The target is the 50S ribosomal protein L7/L12 from Bacteria candidate phyla.

Target sequence: MGKIIEGHFDGQNMIGPDGKTYPVPANYASKSKLIEGDTLKLTIATDGSFIYKQIGPIERKKLIARIELDNGQYVAVVGDNHYKVLYASVTYFKAQPGDEVTIVLPMSGEANWAAIEAVIGA

Starting minibinder: QELSEIEQFFRRLLRRMRRRGGTAELETTAVSGDDDGDGYFTSDGDEFIVRYSPAQLEELLRQLLQ

Co-folded model of the target and the binder:
Amino acid sequence: MGKIIEGHFDGQNMIGPDGKTYPVPANYASKSKLIEGDTLKLTIATDGSFIYKQIGPIERKKLIARIELDNGQYVAVVGDNHYKVLYASVTYFKAQPGDEVTIVLPMSGEANWAAIEAVIGA
Amino acid sequence: QELSEIEQFFRRLLRRMRRRGGTAELETTAVSGDDDGDGYFTSDGDEFIVRYSPAQLEELLRQLLQ
Repeated sequence: MGKIIEGHFDGQNMIGPDGKTYPVPANYASKSKLIEGDTLKLTIATDGSFIYKQIGPIERKKLIARIELDNGQYVAVVGDNHYKVLYASVTYFKAQPGDEVTIVLPMSGEANWAAIEAVIGA
Repeated sequence: QELSEIEQFFRRLLRRMRRRGGTAELETTAVSGDDDGDGYFTSDGDEFIVRYSPAQLEELLRQLLQ
């Protein structure tokens, strides 16, 4: 008998209904282009398997950003705004500091994290 | 409550894994070390599956109980 937990993505992990942080694999988040506010379902099987499914993606906007490395943290820069990006996203898309990328953000509201969608000109 | 049920589930799971010794389950993962290592998508791409070791689950439970 497994357990089902539903929560929202916070840019790195999932916040459950208990207010606790549940892990989200960085490669999953990167490949699926998860953004803050996406609703996830985590099923924890009795054999210890964690099964993730995106069940409520929020509305998205796309912007062009420049990838920079800021004190060991990769960021996507759009004008005066800096958005953290997952290291796994940078490696998956083979982005480098100075590259232009398409990023994905929540359509409305503030965000600290962006997802990389593609490197421009690659 | 939801917290108590999740906590009880994790403790029950850890107890089960420790009683079985965990040896055979741990040794089935020997060759997956140089890919992303964190799991795989189902063939339809709808779900992502990760299998955590008993040690990883113990650490997660400790973090959740804080």

All structures and binding effects described here are computed, and none has been measured.

## Mutant 1: E5->Y, I6->L, R51->L

With E5->Y, I6->L and R51->L, the binder is predicted to bind far more weakly than the starting design. Originally, E5 in its first helix forms a salt bridge with target K3, I6 rests against target K3 and I5, and loop residue R51 pairs with target D47. The mutant cannot be placed reliably, so its contacts are unknown. Losing the charge pairs is a plausible cause. The starting design remains the current lead.

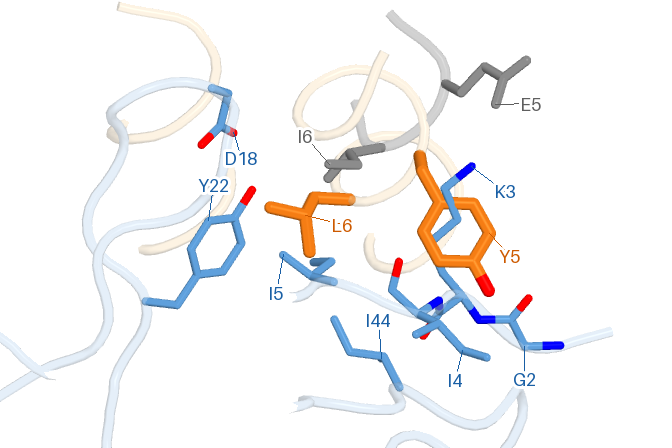
I6->L and E5->Y overlaid on the earlier pose near target K3, I5 and Y22, with old side chains gray, new ones orange and target residues blue. The close-ups each come from a single predicted structure, whose polar contacts are dashed; a bond that most other predictions lack is treated as absent in the text.

## Mutant 2: F9->L, G33->D, D35->N

The predicted effect of F9->L, G33->D and D35->N is positive. In the first helix, L9 keeps the phenylalanine's contacts with target K3 and I44 but lets go of G2. Binder loop positions 33 and 35 have no lasting contact before or after.

Elsewhere, binder E5, V50 and R51 gain packing against target K3, Y52 and S49 respectively, while binder L13 loses target T46. The smaller leucine may let the surfaces settle together, though the loop replacements could also contribute. All three are carried forward.

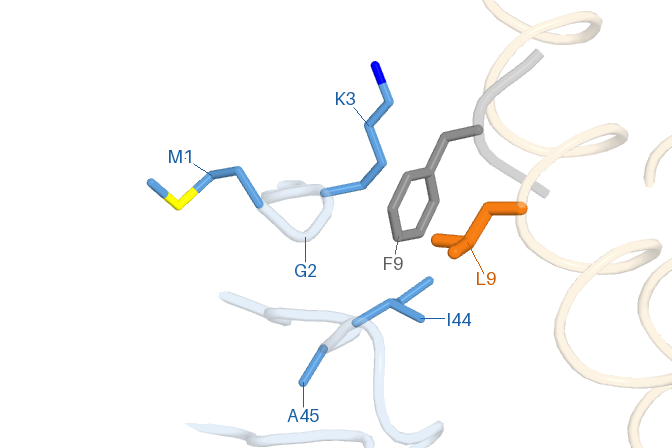
F9->L beside target G2, K3 and I44.

## Mutant 3: I6->L

On its own, I6->L is predicted to stabilize the complex. In the current lead, I6 touches target I5 and Y22, whereas the leucine touches K3 and Y22. Binder R51 also stops packing against target S49. Leucine branches farther from the backbone than isoleucine, which may suit both the helix and this surface. The replacement is kept, and it suggests that mutant 1 suffered from its other changes.

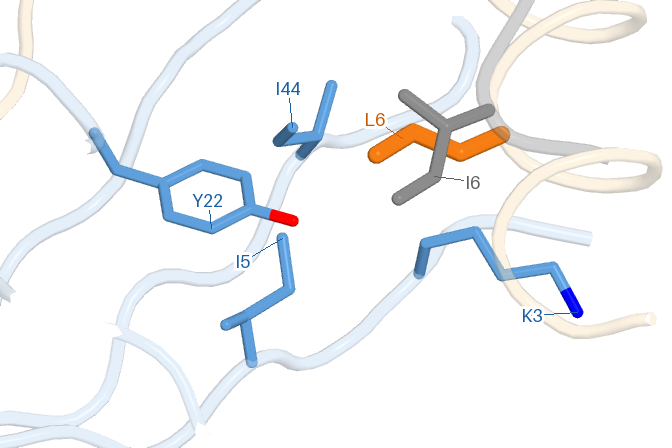
I6->L among target K3, I5, Y22 and I44.

## Mutant 4: F48->L, L60->V

Together, F48->L and L60->V are predicted to destabilize the complex severely. On the binder's strand, L48 still meets target P25 and Y28 and keeps its backbone hydrogen bond with target Y52, which it now packs against too. In the second helix, V60 retains target P23 but no longer reaches F50.

Binder F41 also loses target K31, and binder L64 loses its backbone hydrogen bond to target K20. The smaller side chains probably fill the interface less well, and neither is kept.

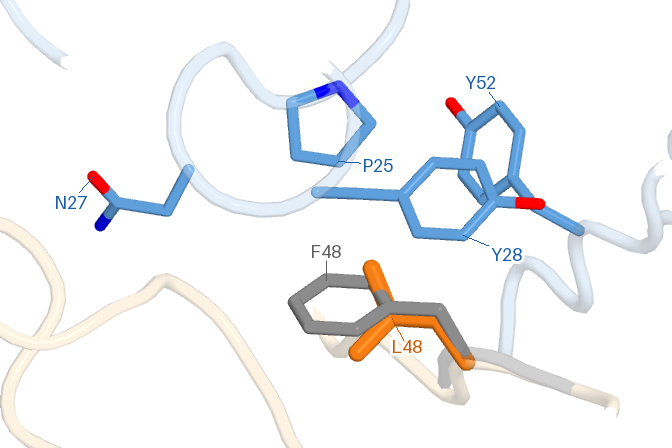
F48->L near target P25, Y28 and Y52.

## Mutant 5: D38->V, Y52->F, L64->F

The mutant carrying D38->V, Y52->F and L64->F is predicted to bind much more weakly. In the binder's loops, V38 gives up aspartate's hydrogen bond to target N27, and F52 keeps target F50 but loses P23 and the hydrogen bond to target Y52. In the second helix, F64 leaves target K20 and lies against N13, T21, Y22 and P23.

Binder L6, F10 and V50 lose packing as well. The bulky ring may shift the binder, but its effect cannot be separated from the lost polar contacts. The current lead stands.

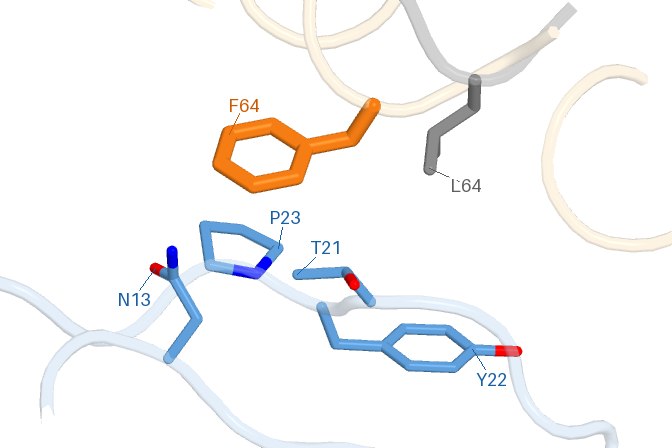
L64->F near target N13, T21, Y22 and P23, with the old binder overlaid on the new pose.

## Mutant 6: V31->E

V31->E leaves predicted binding essentially unchanged. Neither valine nor glutamate at this first-helix position makes a sustained contact with the target, which probably explains why the added charge matters so little. The current lead keeps V31.

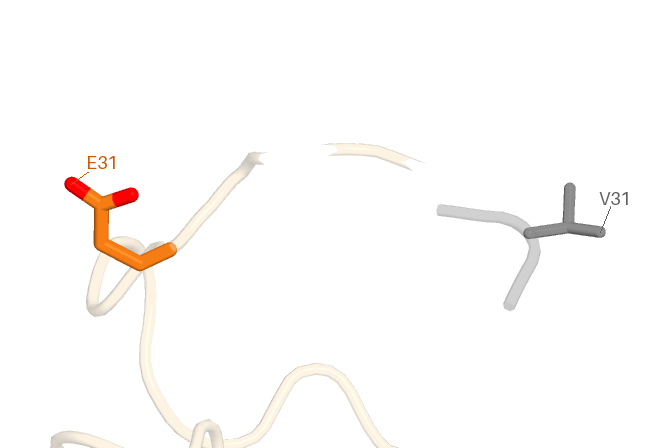
V31->E with the old binder overlaid on the new pose and no target residue close enough to draw.

## Mutant 7: E5->P, L13->I

For E5->P with L13->I, both in the first helix, the predicted effect is negative. Proline loses the glutamate's packing and salt bridge with target K3, while I13 sits against target G48 as leucine does. Binder L9 picks up target T46, but binder R16 loses its hydrogen bond to that residue's backbone. Proline is the likelier culprit, since it removes a charge and can disturb a helix. The pair is set aside.

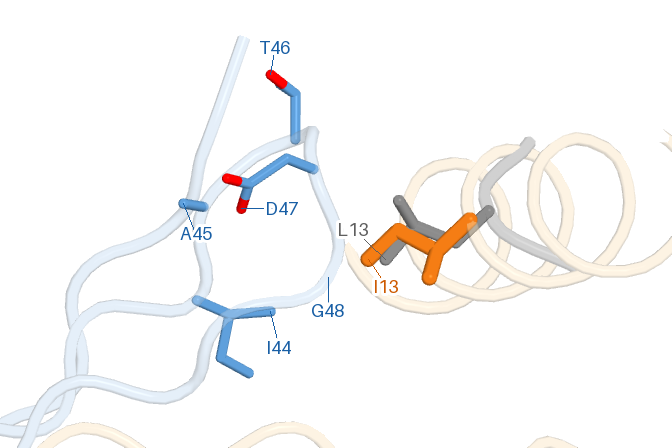
L13->I beside target T46, D47 and G48.

## Mutant 8: D38->I, F48->Y

Combining D38->I and F48->Y is predicted to destabilize the complex. Isoleucine cannot supply the loop's side-chain hydrogen bond to target N27. Binder Y48 preserves the packing against target P25 and Y28 and the backbone bond with target Y52, and binder V50 gains contact with target F50. The lost hydrogen bond offers the simplest explanation, although the new hydroxyl could carry its own cost. Neither replacement is adopted.

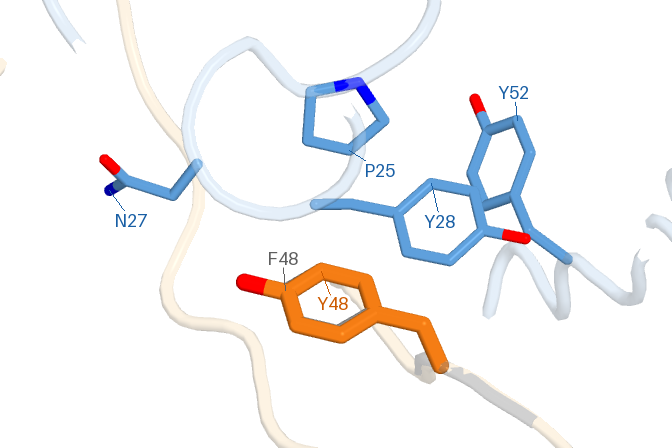
F48->Y near target P25, N27, Y28 and Y52.

## Mutant 9: F41->V, E47->Q, F48->V

F41->V, E47->Q and F48->V have a strongly negative predicted effect. Binder F41 reaches from a loop to target Y28 and K31, and valine holds neither. Binder Q47 still lies against target I51 and K53, though without a charge to complement the lysine.

Binder V48 keeps target Y28 and the backbone bond, but trades packing against target P25 for Y52. The binder's own Y52 loses target P23. Removing both aromatic rings around target Y28 probably accounts for much of the loss, and the current lead is unchanged.

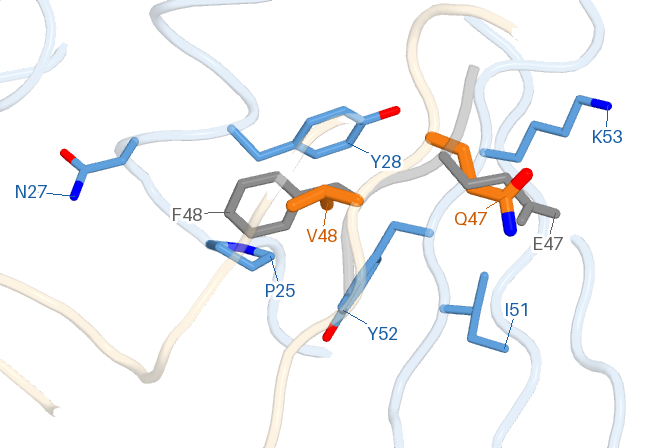
F48->V and E47->Q with target P25, Y28, I51, Y52 and K53.

## Mutant 10: L26->P

The predicted effect of L26->P is about neutral. This first-helix position has no persistent target contact with either side chain. Proline often disrupts helices, but any disturbance here seems to have little bearing on the modelled interface. The replacement is not kept.

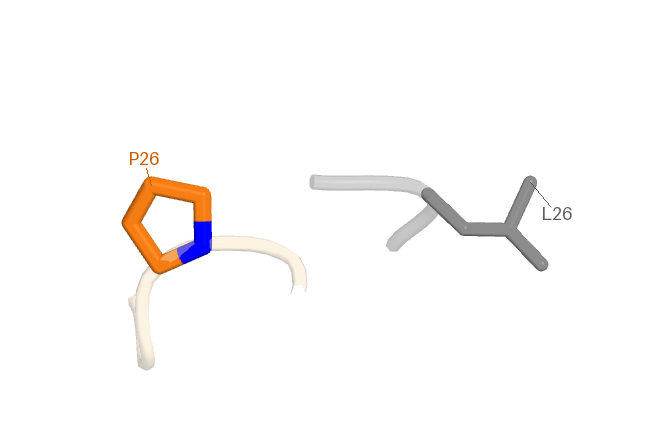
L26->P with the old binder overlaid on the new pose and no target residue near enough to show.

## Mutant 11: D36->G, D38->I, L65->Q

With D36->G, D38->I and L65->Q, the binder is predicted to bind far more weakly. In the current lead, D36 forms a salt bridge with target K31 and a backbone hydrogen bond to target N27, and binder D38 also bonds to N27. All of these disappear, while binder position 65 makes no steady contact either way. This suggests that the acidic loop is a useful anchor, which glycine may also loosen. The current lead stays.

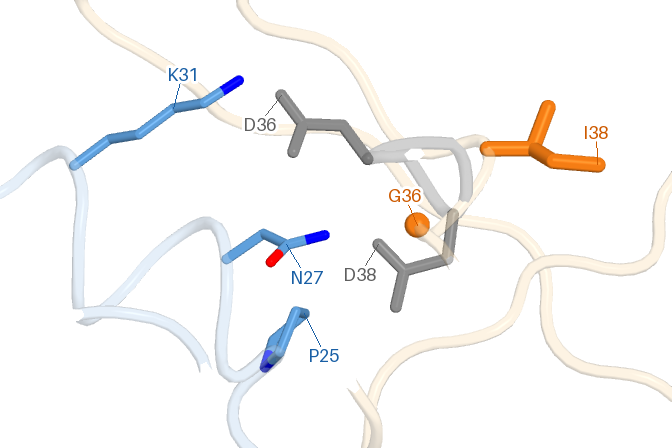
D36->G and D38->I near target P25, N27 and K31.

## Mutant 12: L13->K

L13->K alone is predicted to destabilize the complex greatly. The leucine rests on target G48, where the absence of a side chain lets a nonpolar group approach the backbone. No dependable binding arrangement emerges for the lysine mutant. A charge is probably hard to accommodate in this close-fitting spot, and the replacement is dropped.

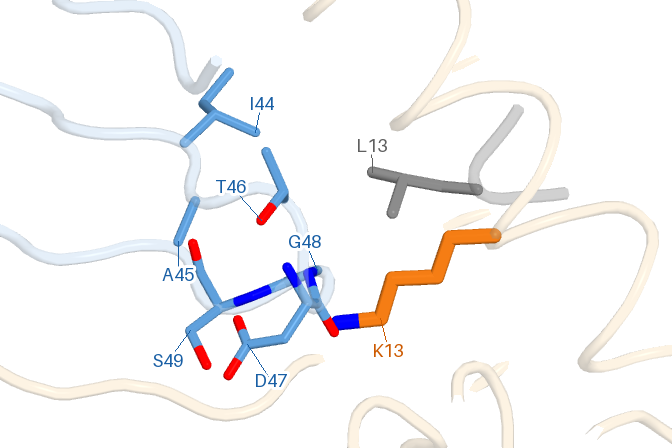
L13->K overlaid on the earlier pose near target I44, T46, D47 and G48.

## Mutant 13: L13->A

After L13->A, the binder is predicted to bind more weakly than the current lead. Leucine's packing against target G48 gives way to glancing contact with T46, D47 and G48. Binder L9 gains target T46, apparently without making up the difference. Position 13 seems to need some bulk as well as nonpolar character, so alanine is not retained.

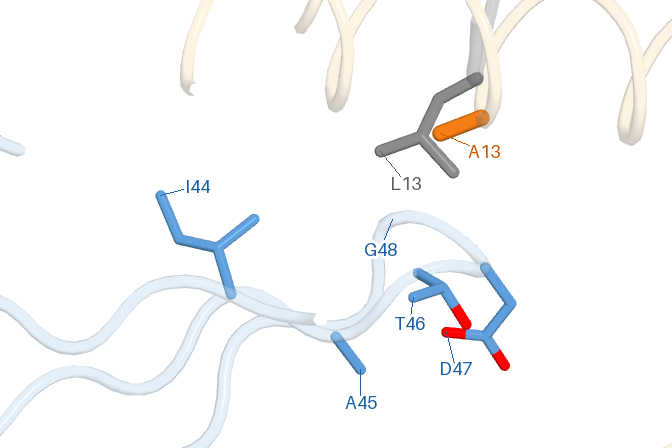
L13->A beside target T46, D47 and G48.

## Mutant 14: F10->L, L13->I

Pairing F10->L with L13->I gives a mutant that is predicted to bind more tightly. In the first helix, L10 keeps target I44 but loses F50, I13 maintains the contact with target G48, and binder L9 gains target T46.

The contacts alone do not explain the gain, since that T46 contact also appears in mutants 7 and 13. Isoleucine is evidently acceptable in this setting, which adds to the suspicion on proline in mutant 7. Both replacements enter the current lead.

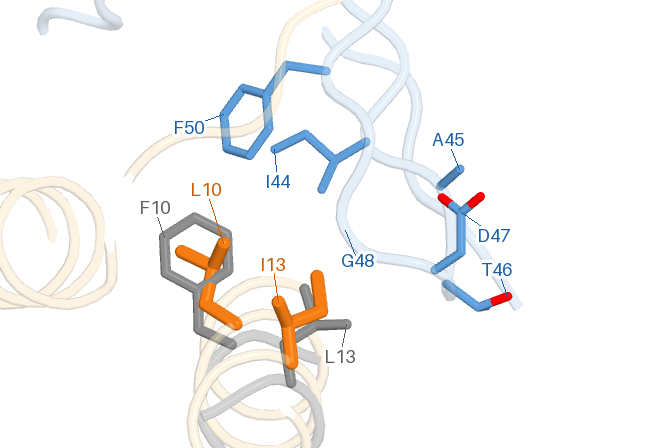
L13->I and F10->L with target I44, T46, G48 and F50.

## Mutant 15: L6->F, F41->Q

The predicted effect of L6->F and F41->Q is sharply negative. Binder F6 keeps target I5 and Y22 but exchanges K3 for I44, and binder E2 loses its salt bridge with target K3. In the loop, Q41 holds none of phenylalanine's contacts with target Y28 and K31. Crowding in the helix, loss of the loop's ring, or both could be responsible. Neither replacement is carried forward.

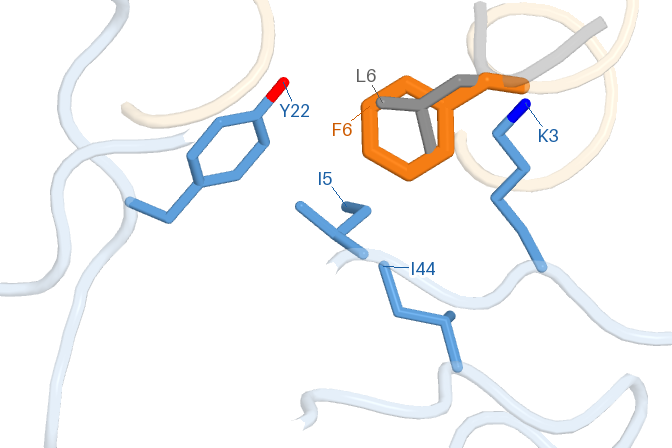
L6->F among target K3, I5, Y22 and I44.

## Mutant 16: Y52->F

Y52->F by itself is predicted to make little difference to binding. The binder's ring stays against target P23 and F50 and adds P25, but the hydrogen bond to target Y52 goes, as does binder V50's packing against that residue. New packing may offset these losses, and the result points toward the other replacements in mutant 5. The current lead keeps its tyrosine.

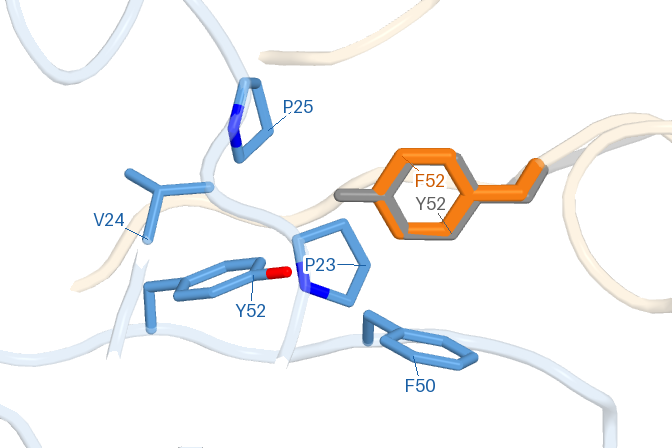
Binder Y52->F near target P23, P25, F50 and Y52.

## Mutant 17: E5->K, F41->H, L64->M

E5->K, F41->H and L64->M are together predicted to destabilize the complex. Binder K5 loses the packing and salt bridge with target K3, as expected for like charges. Binder H41 only grazes target Y28 and S32, where phenylalanine leans on Y28 and K31. Binder M64 preserves its packing and backbone bond with target K20 but loses Y22. Each replacement gives something up, so none can be singled out, and none is kept.

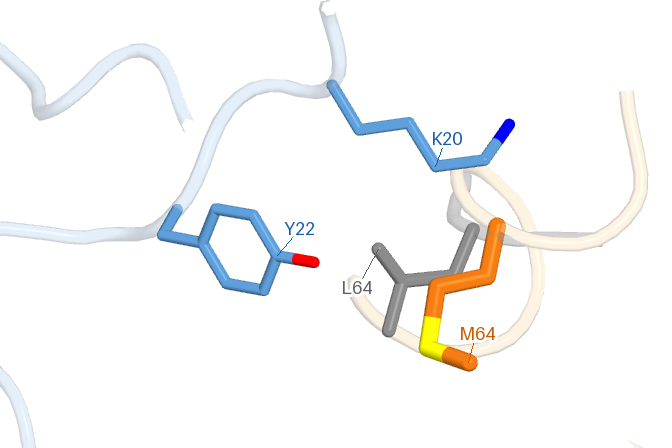
L64->M beside target K20 and Y22.

## What this target wants

The best design is mutant 14, which carries I6->L, F9->L, F10->L, L13->I, G33->D and D35->N. It is predicted to bind far more tightly than the starting design, and its interface is modelled with confidence.

Final sequence: QELSELEQLLRRILRRMRRRGGTAELETTAVSDDNDGDGYFTSDGDEFIVRYSPAQLEELLRQLLQ

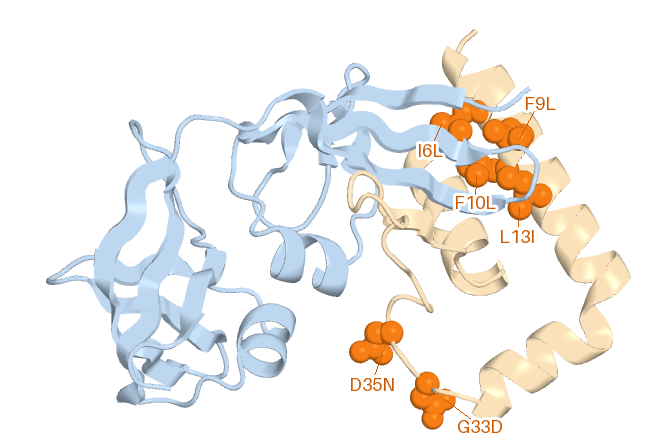
The whole final complex, with the target pale blue, the binder pale orange and side chains that differ from the start as orange spheres.

Along the binder's first helix, the predictions favor medium-sized aliphatic side chains: leucines at 6, 9 and 10 against the target patch around K3, I5, Y22 and I44, and isoleucine or leucine at 13 against target G48. Among the retained replacements, only I6->L shows its benefit in isolation. Glutamates at binder positions 2 and 5 complement target K3.

In the middle of the modelled interface, binder F48 and V50 pair backbone to backbone with target Y52 and F50. The predictions favor phenylalanines at binder positions 41 and 48 around target Y28, accept tyrosine or phenylalanine at binder position 52, and favor keeping the second helix's leucines at 60 and 64. Binder D46 and R51 add salt bridges to target K53 and D47. Binder D36 and D38 also look worth preserving, although their contacts with target N27 and K31 appear in an earlier lead and are not among those of the final model.

The clearest things to avoid are lysine and alanine at binder position 13. With less certainty, because the replacements come in groups, the predictions also disfavor removing the binder's acids at 5, 36 and 38, replacing its phenylalanines at 41 and 48, or shortening its leucine at 60.